# Reading a nanobody interface on a W2 domain, mutation by mutation

The target is a W2 domain-containing protein from Mortierellaceae, and the binder is a 118-residue nanobody, numbered sequentially rather than by an antibody scheme. All structures and binding changes here come from computer prediction, not experiment.

Target sequence: MAREIKTRSKLLKRFVTTEKHQRALLGGFERAIVESKTLMQKAPLILKAFYDNDIVDEEVILKWGEKPTKKYVSRESAKDVRTRVEPFLRWLAEAEEDSDEDSDEE

Starting design: QVQLVETGGGLVQAGGSLRLSCATSGFISGDDIMGWYRQAPGKERELVASIDSLDVTKYADSVKGRFTISRDNAKNTISLEMNSLKPDDTAVYYCNIRNIFNPKKNNWGQGTQVTVSS

Predicted structure:
């Protein structure tokens, strides 16, 4: 899954260029993981792959996390998705605005 | 809590091969990273190889092309295949499972000695 996202990131970036497109991608992500227990377990890492490969912006991910809606899946499923990915969302929001592992060397 | 048991260490001549295995128990989350670390006398513990639930791997530069990490969820094992071993690979090798997003979720095995003679 993550290898496919990394390999296909150039293609995704050609079609996922605006905030509206990024939100639609997250909606498709919701539908996919709700239908698969295996994907639901991996959901935080899948979402992190979208972030790491610059497919979806941090701001878009965080806004998406705050507003479970029924646009793509039931509201209950939307809340379940946000609950499962909460470790990633908290990690992303609490990052000191860098991905550097060695802040002491700054 | 996850328990980890390493096997496969030992003494081997330079140029030889070893395969380390780590038996895992307990629940492993989809956002955990599994890996092998090593610590030589007088040195800090360093990452050797890691693999996540999406099968994304990372390797230390010193072992790239020689070592391969793999996992087998059906057997609850994490393996490190080590080829073309050098005396500098001599260390205690530790299996590790940690959570990417929660640094307090970090589990270590007891370690297995690998000694590469020249």
């Amino acid at each position: 899954m993550a290898r496919e996202i990394k390999t296909r990131s150039k293609l995704l970036k050609r079609f996922v260029t605006t905030e509206k497109h990024q939100r639609a991608l997250l909606g498709g992500f919701e539908r996919a993981i709700v239908e698969s227990k295996t994907l639901m377990q991996k959901a935080p890492l899948i979402l992190k792959a979208f972030y790491d490969n610059d497919i979806v912006d941090e701001e878009v991910i965080l806004k998406w996390g705050e507003k479970p809606t029924k646009k793509y899946v039931s509201r209950e499923s939307a809340k379940d998705v946000r609950t499962r990915v909460e470790p990633f969302l908290r990690w992303l929001a609490e990052a000191e605005e860098d991905s550097d592992e060695d802040s002491d060397e700054e | 809590q996850v328990q980890l048991v390493e096997t496969g260490g030992g003494l081997v001549q330079a140029g030889g091969s070893l395969r380390l295995s780590c038996a895992t128990s307990g629940f492993i989350s989809g956002d955990d990273i599994m890996g092998w670390y090593r610590q030589a006398p007088g040195k800090e513990r360093e990452l050797v190889a890691s693999i996540d639930s999406l099968d994304v791997t990372k390797y230390a530069d010193s072992v790239k092309g020689r070592f391969t990490i793999s996992r087998d969820n059906a057997k609850n094992t994490i393996s490190l295949e080590m080829n073309s071993l050098k005396p500098d690979d001599t260390a205690v090798y530790y299996c590790n499972i940690r959570n990417i997003f929660n640094p307090k979720k970090n589990n270590w095995g007891q370690g297995t000695q690998v000694t590469v003679s020249s």

The starting design sits on a largely helical surface. From CDR3, Phe101 nestles among the target's Pro44, Leu45, Lys48, Pro87, Phe88 and Trp91, while Ile100 lies against Leu45 and Lys48. From CDR2, Asp52 rests on target Leu45, Leu54 meets Ala2, Lys42, Leu45 and Ile46, and Asp55 makes a backbone hydrogen bond to Arg3. In CDR1, Asp31 touches target Pro44 and forms a salt bridge with Arg84. Framework Arg71 lies near the target's similarly charged Lys42.

Mutations are always in the binder, and each variant is built on and compared with the incumbent, the best design so far.

## 1. D52A/F101V

This pair is predicted to be very harmful, and the model cannot place the binder reliably. Alanine offers less surface than Asp52 to target Leu45, and valine probably cannot reach Phe88 and Trp91 as the ring does. Either loss could be responsible.

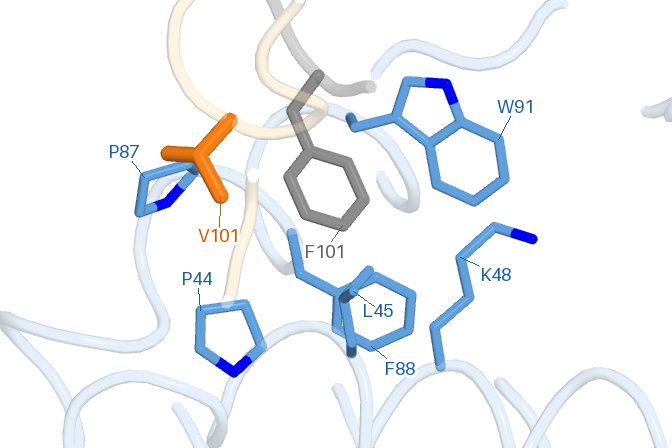
F101V, overlaid on the incumbent's pose near target Pro44, Phe88 and Trp91, with the old side chain gray, the new one orange and target residues blue. Throughout, dashed lines are the polar contacts of just the one model drawn; the text counts only contacts that most of the models share.

## 2. S53N

The variant ranks lower. Like serine, the larger asparagine only grazes target Lys42 and Leu45, but the binder shifts and Ile100 loses contact with Leu45. The extra bulk may disturb the fit without adding anything useful.

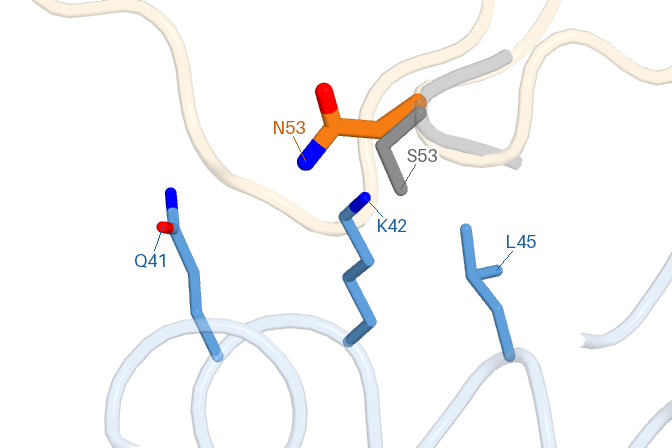
S53N beside target Gln41, Lys42 and Leu45.

## 3. D31I/S53L

Computed binding goes down sharply, leaving no dependable pose. Isoleucine cannot keep Asp31's salt bridge to target Arg84, and leucine adds bulk where Ser53 skims Lys42 and Leu45. The two effects cannot be separated.

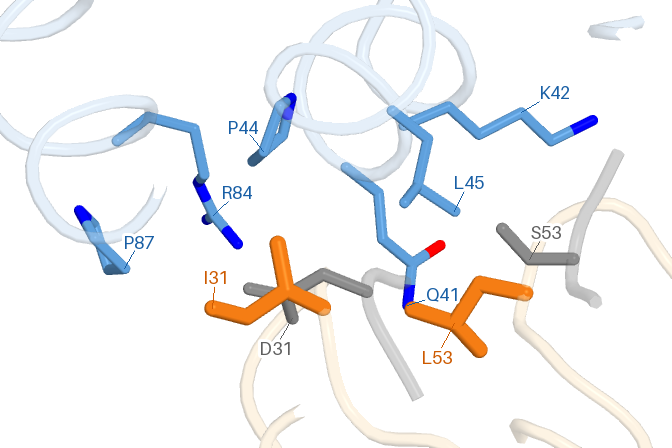
D31I/S53L with target Lys42, Pro44, Leu45 and Arg84.

## 4. L54Q/V56I

This variant ranks far lower, and its placement is uncertain. Glutamine brings a polar amide to Leu54's largely hydrophobic seat on target Leu45 and Ile46. That seems a likelier cause than enlarging Val56, which only brushes Ala2, though neither mutation is tested alone.

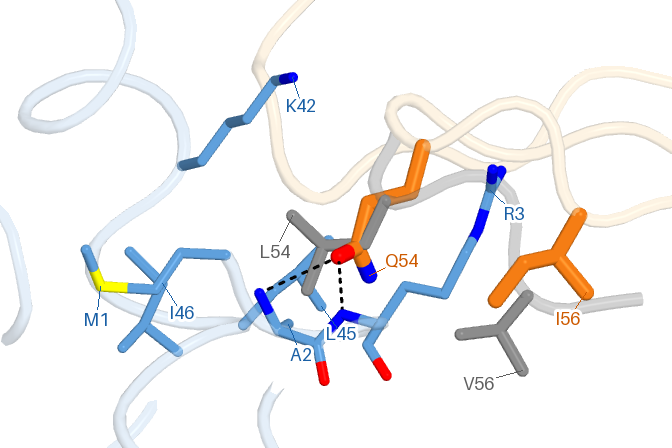
L54Q/V56I with target Ala2, Lys42, Leu45 and Ile46.

## 5. I33A/S53N

The combination is predicted to be beneficial and becomes the incumbent. Asn53 now lies firmly against target Lys42, and the binder's Arg71 is no longer near that lysine, which may ease repulsion. Position 33 has no consistent target contact as either residue.

Since S53N alone ranks lower, I33A makes the difference in this background, perhaps by giving the loops room to settle. Whether it would help without Asn53 is unknown.

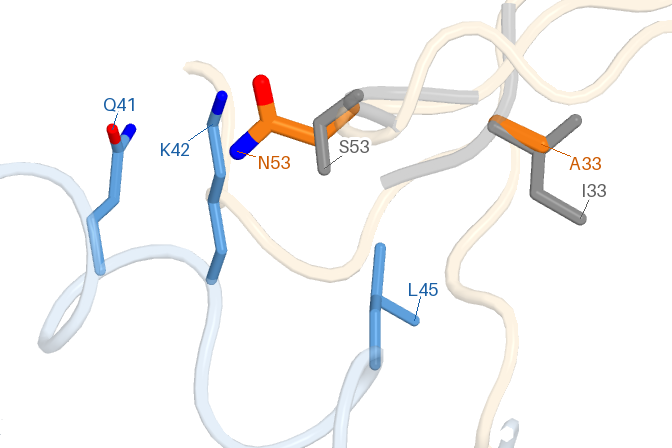
I33A/S53N, shown with target Gln41, Lys42 and Leu45.

## 6. L54F/D55S

The pair is predicted to be strongly deleterious, with no well-defined complex. In the incumbent, Leu54 fits among target Met1, Ala2, Lys42, Leu45 and Ile46, where a rigid ring may be too large. Asp55 now touches Arg3 only lightly, but serine removes a negative charge near it, so either change could matter.

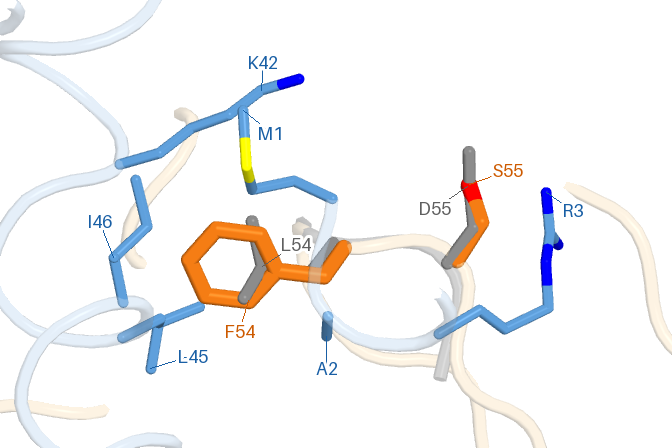
L54F/D55S on the incumbent's pose, near target Ala2, Arg3, Leu45 and Ile46.

## 7. D31W

Computed binding falls steeply, and the binder has no settled position. Tryptophan gives up the salt bridge to target Arg84 and puts a large ring where Asp31 touches Pro44. This single mutation shows that the position matters, although lost charge and added bulk are both possible reasons.

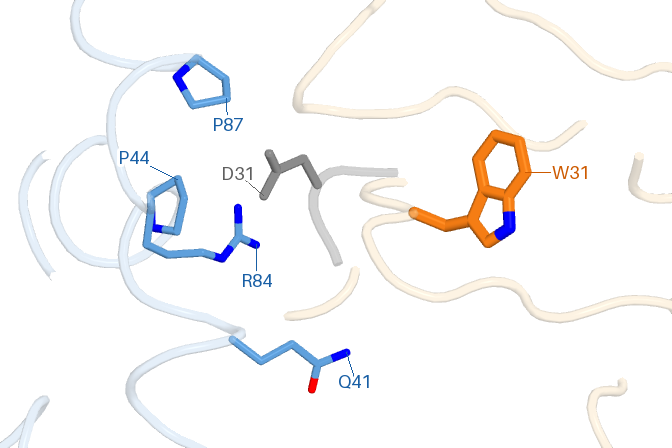
D31W on the incumbent's pose, near target Pro44 and Arg84.

## 8. D31V/D52F

The variant ranks much lower and cannot be positioned with confidence. Valine is close to aspartate in size but cannot pair with target Arg84, while phenylalanine may crowd Leu45 at Asp52's contact. The result fits a need for charge at 31 without proving it.

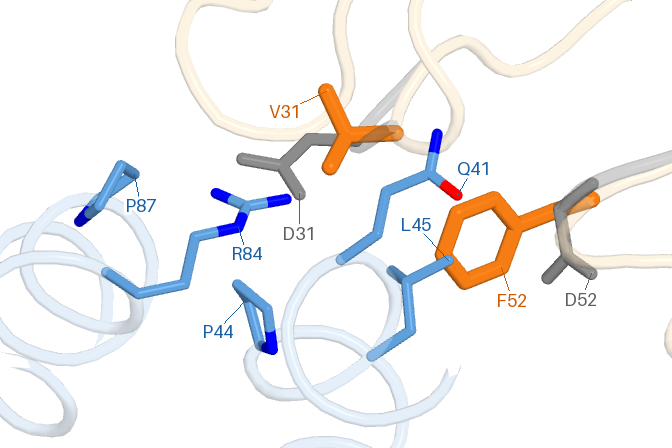
D31V/D52F on the incumbent's pose, near target Pro44, Leu45 and Arg84.

## 9. F101Y

This mutation is predicted to be very harmful, and no reliable binding mode emerges. Tyrosine adds only a hydroxyl to the ring that meets target Pro44, Pro87, Phe88 and Trp91. The pocket probably lacks either the room or a hydrogen-bond partner for it.

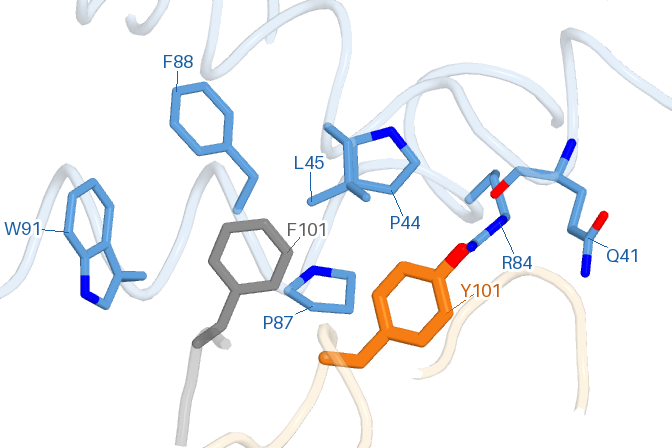
F101Y on the incumbent's pose, near target Pro87, Phe88 and Trp91.

## 10. D52L

Computed binding drops heavily, and the pose becomes uncertain. Leucine might seem a natural partner for target Leu45, so Asp52's contact there does not explain the result. The aspartate may support the shape of CDR2, or suit the positive charge of the surrounding target surface.

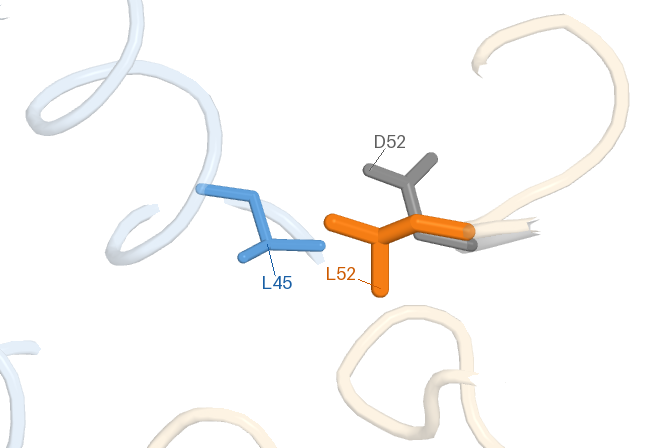
D52L on the incumbent's pose, beside target Leu45.

## 11. G30D

The variant ranks higher and takes over as incumbent, keeping I33A/S53N. Like glycine, Asp30 only skims target Gln41, Leu45 and Arg84. Elsewhere, Leu54 trades side-on contact with target Ala2 for contact with Ile5. Direct contacts at 30 do not explain the gain; longer-range attraction to Arg84 or a less flexible CDR1 might.

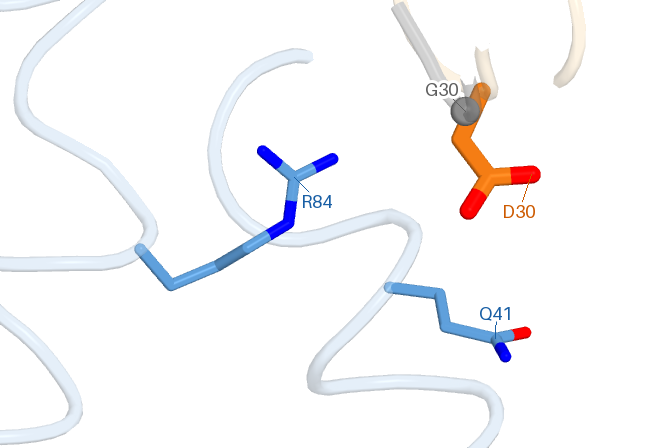
G30D near target Gln41 and Arg84.

## 12. L54I

The swap is predicted to be neutral, so the incumbent keeps Leu54. Isoleucine retains target Met1, Lys42, Leu45 and Ile46 and the backbone hydrogen bond with Ala2, while leaning on Ala2 instead of Ile5. The binder's Lys58 also ceases to sit near target Lys48, with no evident net benefit. The site appears to accept either aliphatic side chain of this size.

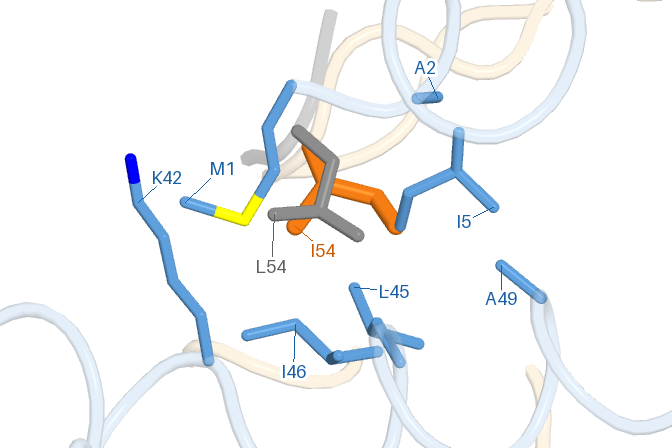
L54I among target Met1, Ala2, Ile5, Lys42, Leu45 and Ile46.

## 13. D31I/F101G

Computed binding goes down dramatically, with no trustworthy placement. Isoleucine removes the charge that pairs with target Arg84, and glycine leaves nothing to fill the pocket at Phe88 and Trp91. Either could plausibly be enough.

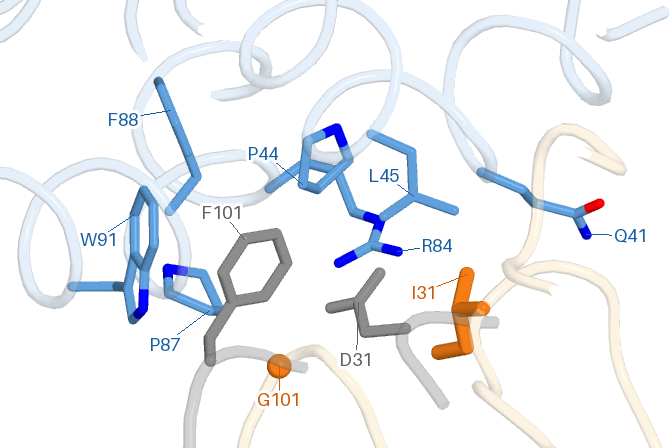
D31I/F101G on the incumbent's pose, near target Arg84, Phe88 and Trp91.

## 14. I100S

This variant ranks far below the incumbent and lacks a convincing pose. Ile100 lies against target Lys48, whose long carbon chain offers a nonpolar surface despite its charged tip. Small, polar serine probably loses that contact and may give neighbouring Phe101 less support.

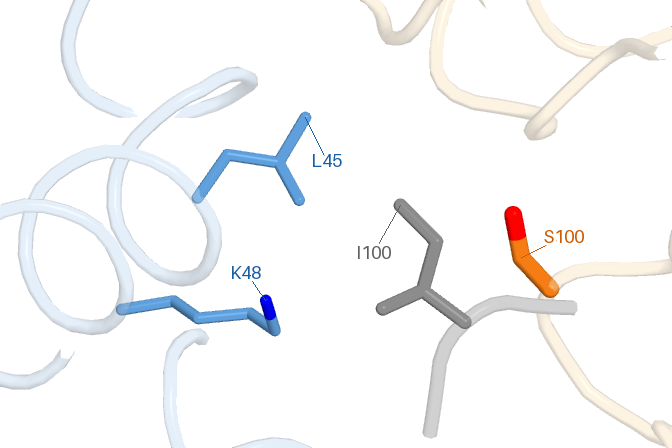
I100S on the incumbent's pose, near target Leu45 and Lys48.

## 15. D52V/V56F

The pair is predicted to be highly deleterious, and the model finds no secure arrangement. Valine, like leucine earlier, removes the carboxylate beside target Leu45. Phenylalanine adds bulk where Val56 lightly touches Ala2 and Ile5, and its share of the loss is unknown.

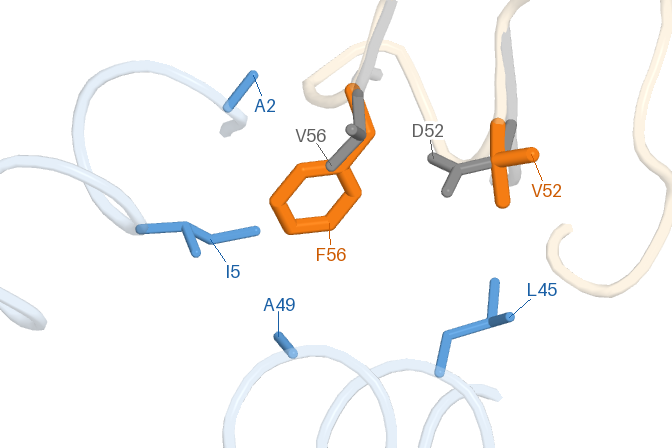
D52V/V56F on the incumbent's pose, near target Ala2, Ile5 and Leu45.

## 16. F101H

Computed binding is much weaker, and the binder's position is unresolved. Histidine keeps an aromatic ring, but a smaller and more polar one, among target Pro44, Leu45, Phe88 and Trp91. Together with F101Y, this suggests that the pocket needs a well-fitting nonpolar ring.

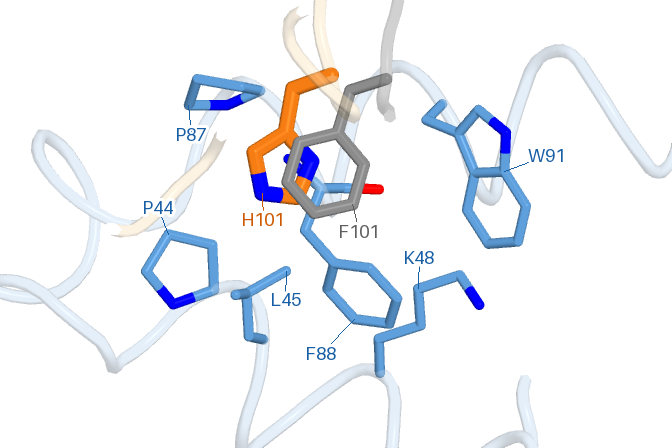
F101H on the incumbent's pose, near target Pro44, Leu45, Phe88 and Trp91.

## What the target wants

The best design is variant 11, carrying G30D/I33A/S53N. It ranks far above the start, and its predicted interface is moderately confident.

Final design: QVQLVETGGGLVQAGGSLRLSCATSGFISDDDAMGWYRQAPGKERELVASIDNLDVTKYADSVKGRFTISRDNAKNTISLEMNSLKPDDTAVYYCNIRNIFNPKKNNWGQGTQVTVSS

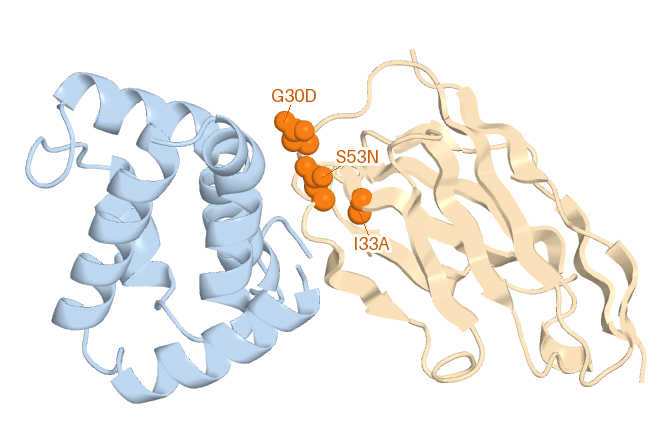
The final complex, with the target pale blue, the binder pale orange and the side chains that differ from the start as orange spheres.

The predictions favor a nonpolar core: phenylalanine at binder position 101 in the pocket around target Pro44, Pro87, Phe88 and Trp91, isoleucine at 100 against Lys48, and leucine or isoleucine at 54 against Leu45 and Ile46. They also favor two aspartates, Asp31 paired with target Arg84 and Asp52 beside Leu45.

The computed gains come from the edges of this core, with aspartate at 30 and with alanine at 33 accompanying asparagine at 53. The predictions argue against S53N without I33A, polar rings at 101, serine at 100 and hydrophobic replacements for Asp31 or Asp52. Glutamine and phenylalanine at 54 also look risky, though each appears only alongside another mutation.